# Mutational analysis of a nanobody designed against a Bacteroidota four helix bundle protein

The starting design was a nanobody (VHH) that sat against the helices of a four helix bundle protein from Bacteroidota, mainly through CDR2 and CDR3. All structures and effects on binding were computed rather than measured.

Target sequence: MFGKESIIQVKSFEFSVRIIRMYQWLCKEHNIYSLADQILRSGISIGSNVEEATGGLTKREFTAKIGIAYKEARETRYWLRLLGATEYFDKETFDSMLFDCEELVKILGSIQKTSLGNLLKEKLELKAKNIDEA

Starting nanobody: QWQLVESGGGLVQAGGSLRLSCTASGFTFSSNSMGWYRQTAGNEREWVAFIGITGNTLYADSVKGRFTISRDNAKNTVYLQMNSLKPEDTAVYYCATRRRNRGLRLSDYAYWGQGTPVTVSS

Residues are numbered sequentially along each chain, not by an antibody scheme, and all mutations were in the nanobody. In CDR2, Phe50, Asn56 and Leu58 surrounded target Phe99, while Ile53 and Thr54 met target Ile107. In CDR3, Arg98 formed a salt bridge with target Asp100, and Leu104 rested against target Met22, Trp25 and Thr93. Each mutant was compared with its template, the best design up to that point.

## p.Ile51Trp

p.Ile51Trp was predicted to destabilize the complex severely. Ile51 in CDR2 had only grazed target Phe99, and the mutant could not be placed reliably. The bulky indole may have distorted CDR2.

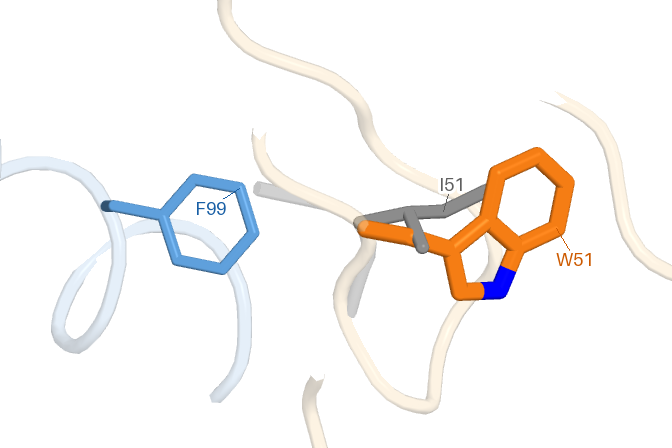
p.Ile51Trp beside target Phe99, with the old side chain gray, the new one orange and the target blue. Dashes in these pictures mark polar contacts in a single prediction; the text goes by what most predictions agree on, which may be fewer bonds.

## p.Ser33Arg

The p.Ser33Arg mutant was expected to be a much weaker binder. Ser33 in CDR1 had lightly touched target Phe99 and Glu103. No dependable pose emerged with arginine, perhaps too long for this space despite the nearby acid.

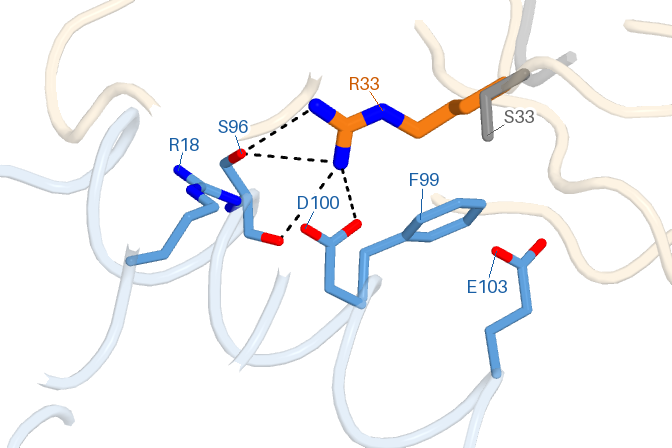
p.Ser33Arg with target Phe99, Asp100 and Glu103.

## p.Leu104Phe

p.Leu104Phe was predicted to weaken binding. Leucine had occupied the largely nonpolar patch at target Met22, Trp25 and Thr93. A rigid ring may have fitted less well, although its position was uncertain.

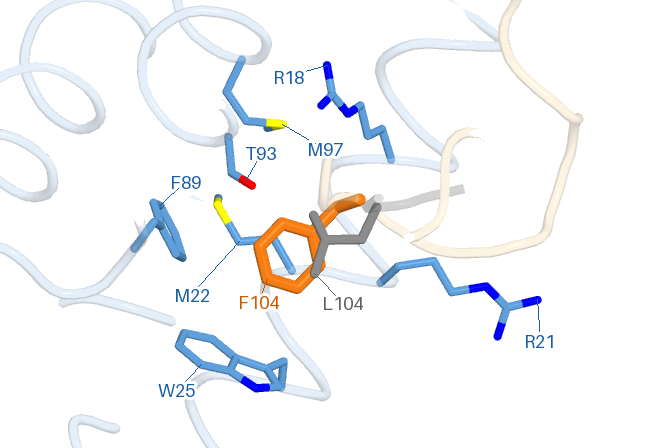
p.Leu104Phe with target Met22, Trp25 and Thr93.

## p.Leu104Thr

A large loss of stability was predicted for the p.Leu104Thr complex, which had no well-defined pose. Shorter and more polar than leucine, threonine probably could not cover target Met22 and Trp25.

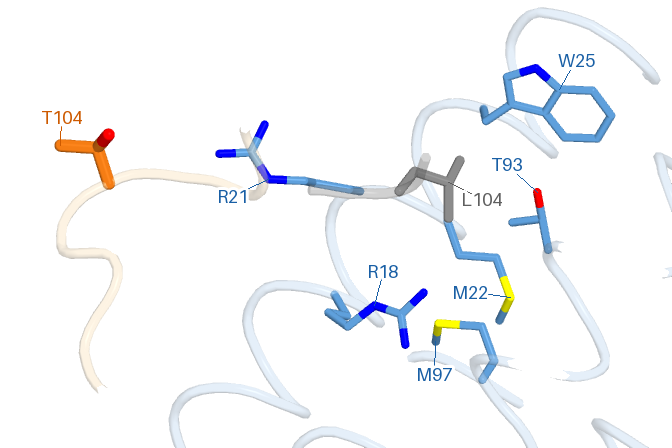
p.Leu104Thr, overlaid on the template pose, with target Met22, Trp25 and Thr93.

## p.Leu58Asp + p.Arg98Lys

Together, p.Leu58Asp + p.Arg98Lys were predicted to weaken binding greatly. Leu58 had lain against target Asp95 and Phe99, and Arg98 had paired with target Asp100. Repulsion between aspartates or an altered salt bridge could have been responsible, but the pose was unresolved.

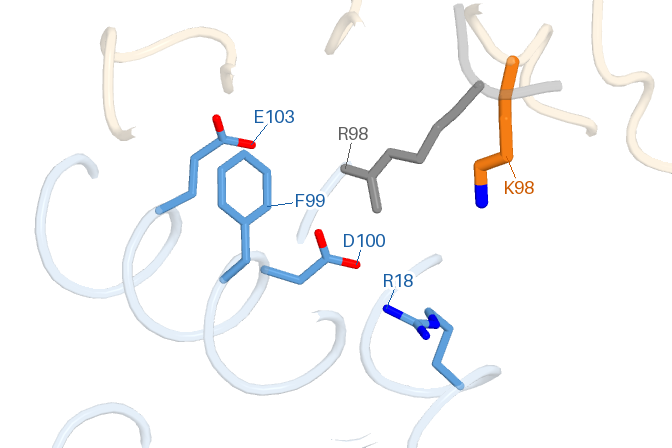
p.Arg98Lys, overlaid on the template pose, with target Arg18 and Asp100.

## p.Arg102Tyr

p.Arg102Tyr was predicted to stabilize the complex, and this mutant became the template. The CDR3 residue kept its backbone hydrogen bond to target Arg21 and gained contact with target Glu14 and Val17. The ring probably helped by covering helix surface, and it also removed a positive charge near target arginines.

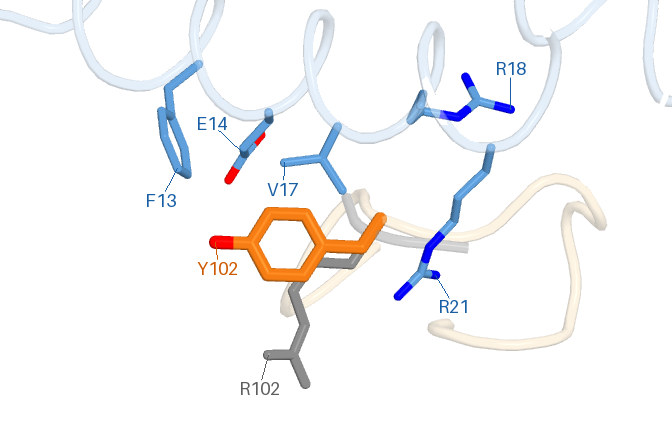
p.Arg102Tyr with target Glu14, Val17 and Arg21.

## p.Gly52Tyr + p.Arg98Gly

The p.Gly52Tyr + p.Arg98Gly mutant was expected to be a far weaker binder and lacked a reliable pose. Gly52 had skirted target Phe99 and Glu103, where a ring may not have fitted, and glycine at 98 could not retain the salt bridge to target Asp100.

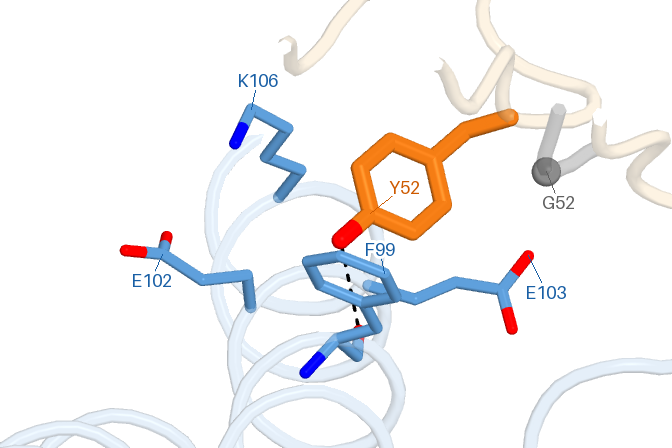
p.Gly52Tyr with target Phe99 and Glu103.

## p.Thr57Ile + p.Tyr102Phe

p.Thr57Ile + p.Tyr102Phe was predicted to destabilize the complex markedly. Thr57 in CDR2 had scarcely reached target Phe99, whereas Tyr102 had covered target Glu14 and Val17. Both lost a hydroxyl, but without a trustworthy pose the contacts did not explain the result.

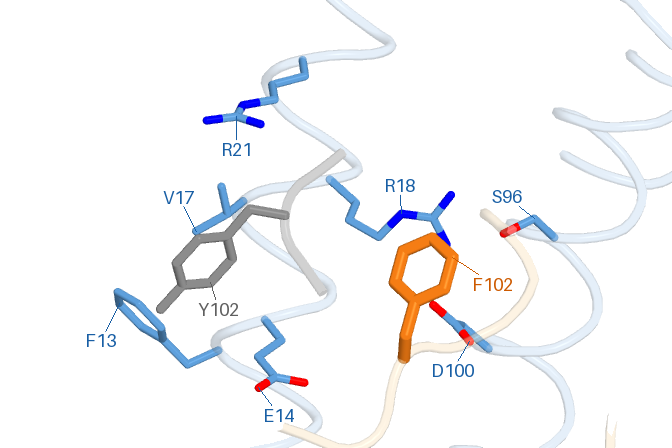
p.Tyr102Phe, overlaid on the template pose, with target Glu14, Val17 and Arg21.

## p.Thr54Arg + p.Gly103Ala

Much weaker binding was predicted for p.Thr54Arg + p.Gly103Ala, whose placement was uncertain. Thr54 had adjoined target Ile107 and Lys106, which might repel arginine. Alanine might also have restricted the backbone through which Gly103 had hydrogen-bonded to target Arg18.

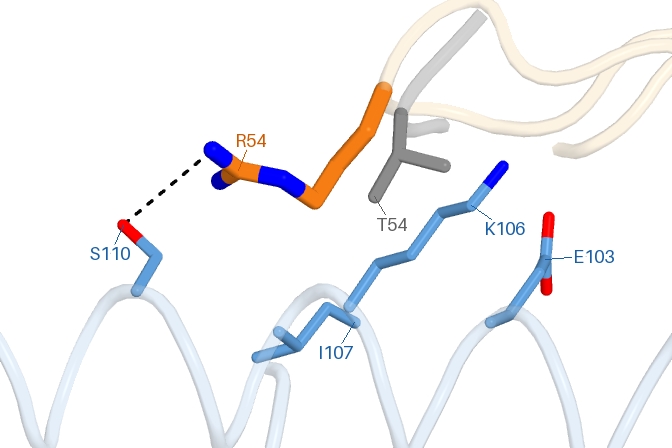
p.Thr54Arg with target Glu103, Lys106 and Ile107.

## p.Thr57Val + p.Leu104Val

p.Thr57Val + p.Leu104Val was predicted to weaken binding. Position 57 stayed in marginal contact with target Phe99. Val104 still touched target Arg21 and gained a backbone hydrogen bond to target Arg18, but lost target Met22 and Thr93. Its shorter reach was a plausible cause, though not tested alone.

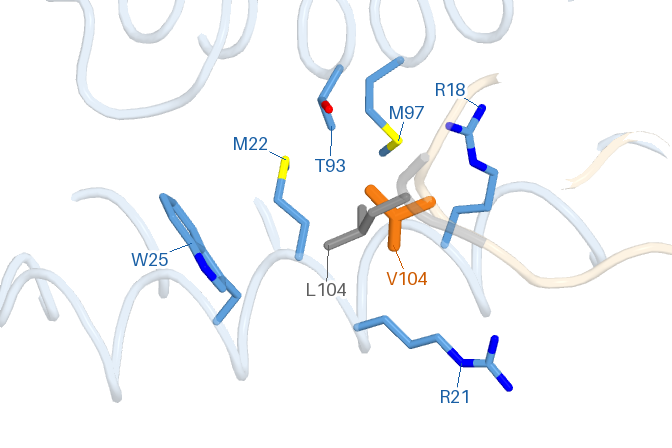
p.Leu104Val with target Arg18, Arg21, Met22 and Thr93.

## p.Leu106Arg

p.Leu106Arg was predicted to destabilize the complex strongly, leaving no clear pose. Leu106 in CDR3 had leaned on target Glu92 and Ser96, a site that may have suited compact packing better than a long, charged chain.

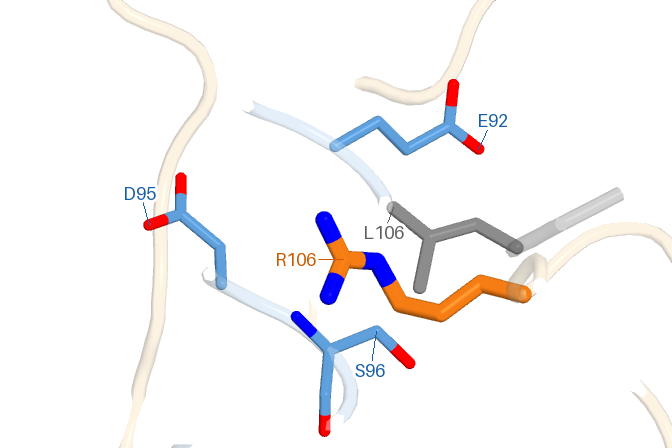
p.Leu106Arg with target Glu92, Asp95 and Ser96.

## p.Gly52Thr + p.Leu104Ile

A much weaker binder was expected from p.Gly52Thr + p.Leu104Ile, which could not be positioned with confidence. Threonine may have crowded target Phe99 and Glu103, or isoleucine's branching may have spoiled the fit against target Arg21, Met22 and Thr93.

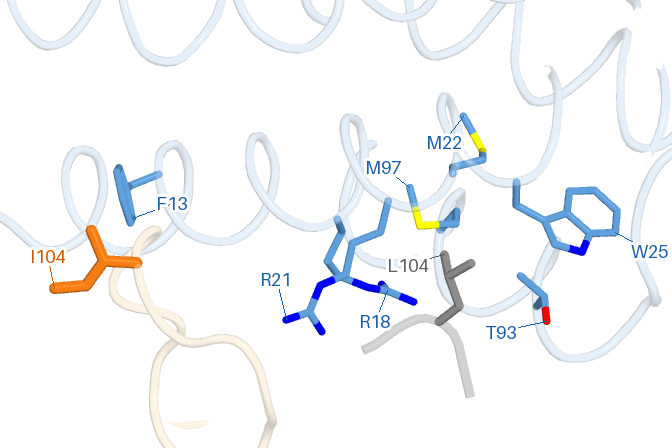
p.Leu104Ile, overlaid on the template pose, with target Arg21, Met22 and Thr93.

## p.Arg100Tyr

p.Arg100Tyr was predicted to leave binding essentially unchanged and was not retained. Arg100 in CDR3 had no consistent partner, and tyrosine merely brushed target Met1, suggesting a peripheral position.

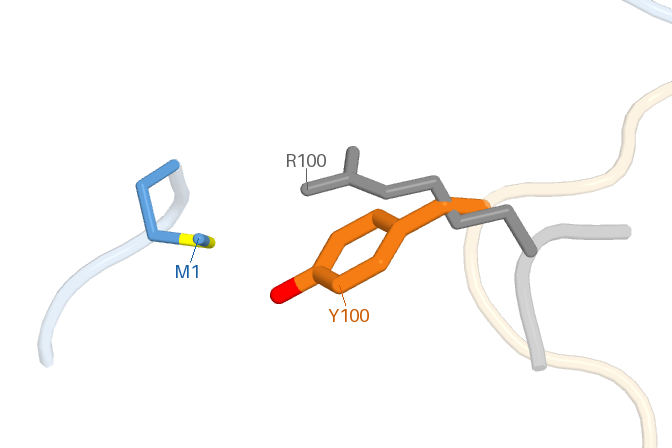
p.Arg100Tyr with target Met1.

## p.Ser33Val

p.Ser33Val was predicted to strengthen binding and was carried forward. Valine settled against target Phe99, which serine had hardly touched, probably filling a small hydrophobic gap. Nearby, binder Thr54 gained packing and hydrogen bonds with target Glu103, while binder Ile53 lost its packing against that residue.

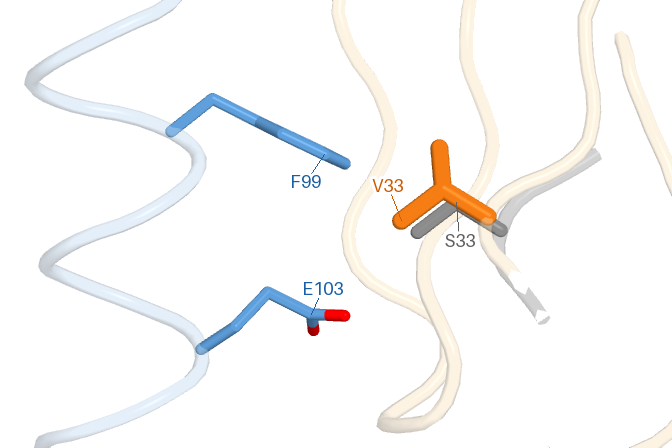
p.Ser33Val with target Phe99 and Glu103.

## p.Leu106Arg on the Val33 template

On the new template, p.Leu106Arg was predicted to weaken binding. Arginine stayed against target Glu92 and added a backbone hydrogen bond to it, but lost target Ser96. That loss may have outweighed both the new bond and the separation of binder Lys64 from the like-charged target Lys91.

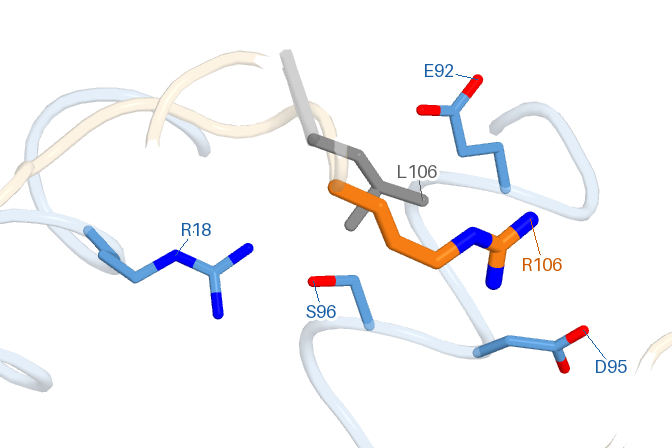
p.Leu106Arg with target Arg18, Glu92, Asp95 and Ser96.

## p.Ile53Leu + p.Leu106Pro

The p.Ile53Leu + p.Leu106Pro mutant was expected to be a stronger binder and became the template. Position 53 exchanged target Ile7 and Ile107 for target Lys11, keeping its backbone hydrogen bond to target Glu103, which also gained a hydrogen bond from binder Asn56. Pro106 gave up target Glu92, retained target Ser96 and may have stiffened CDR3. Neither mutation could be credited separately.

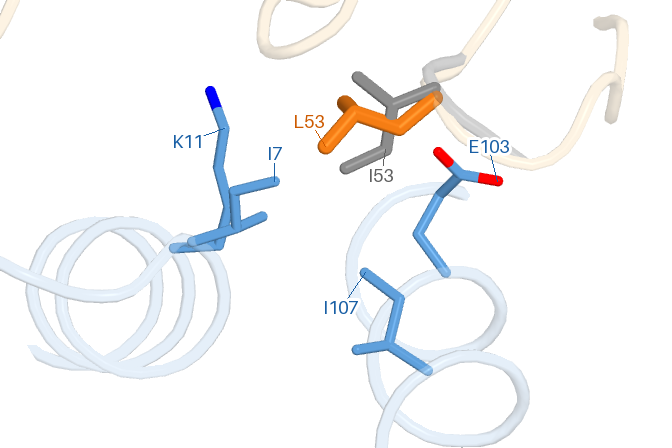
p.Ile53Leu with target Ile7, Lys11, Glu103 and Ile107.

## p.Arg105Leu + p.Pro106His

p.Arg105Leu + p.Pro106His was predicted to destabilize the complex greatly. Arg105 had only skimmed target Asp90 and Thr93, whereas Leu105 pressed against that threonine and binder Leu104 lost contact with it. His106 met target Glu92 instead of Ser96. Together, the mutations may have unseated CDR3.

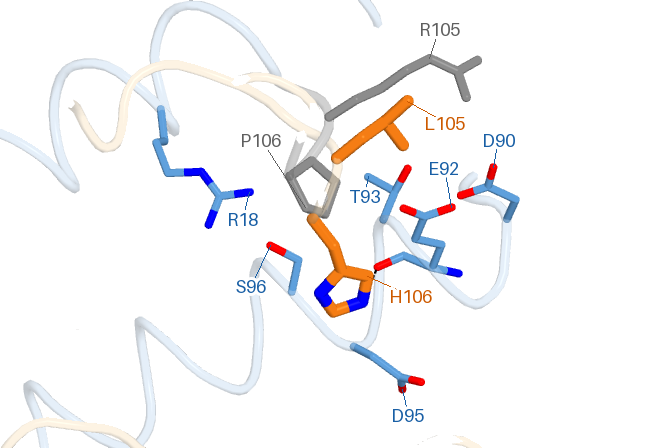
p.Arg105Leu + p.Pro106His with target Asp90, Glu92, Thr93 and Ser96.

## Final design: p.Ser33Val + p.Ile53Leu + p.Arg102Tyr + p.Leu106Pro

The best design carried these four mutations. It was expected to be a far stronger binder than the starting nanobody, and its interface was modelled with confidence.

Final nanobody: QWQLVESGGGLVQAGGSLRLSCTASGFTFSSNVMGWYRQTAGNEREWVAFIGLTGNTLYADSVKGRFTISRDNAKNTVYLQMNSLKPEDTAVYYCATRRRNYGLRPSDYAYWGQGTPVTVSS

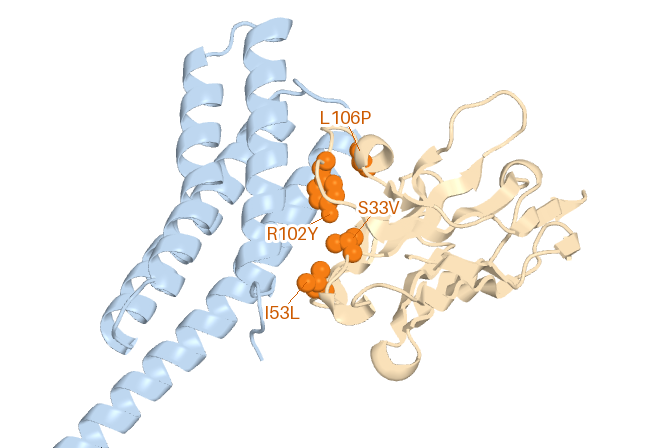
The final complex, with the target pale blue, the nanobody pale orange and the mutated side chains as orange spheres.

## What the predictions favored

The predictions favored enclosing target Phe99 with binder Phe50, Asn56, Leu58 and a small hydrophobic residue at 33. Beside this cluster, target Glu103 took hydrogen bonds from the backbone of binder Leu53 and from the polar Thr54 and Asn56. In CDR3, the preferred arrangement had Arg98 pairing with target Asp100, tyrosine at 102 against target Glu14, and a compact residue at 106 against target Ser96. At 104, facing target Met22, Trp25, Phe89 and Thr93, no mutant matched leucine.

The predictions argued against arginine at binder positions 33 and 106, tryptophan at 51, and phenylalanine or threonine at 104. Replacing binder Gly52 or Arg98 also looked unfavorable, although that evidence came only from double mutants. Overall, close-fitting, uncharged side chains fared better than added arginines, even beside acidic target residues.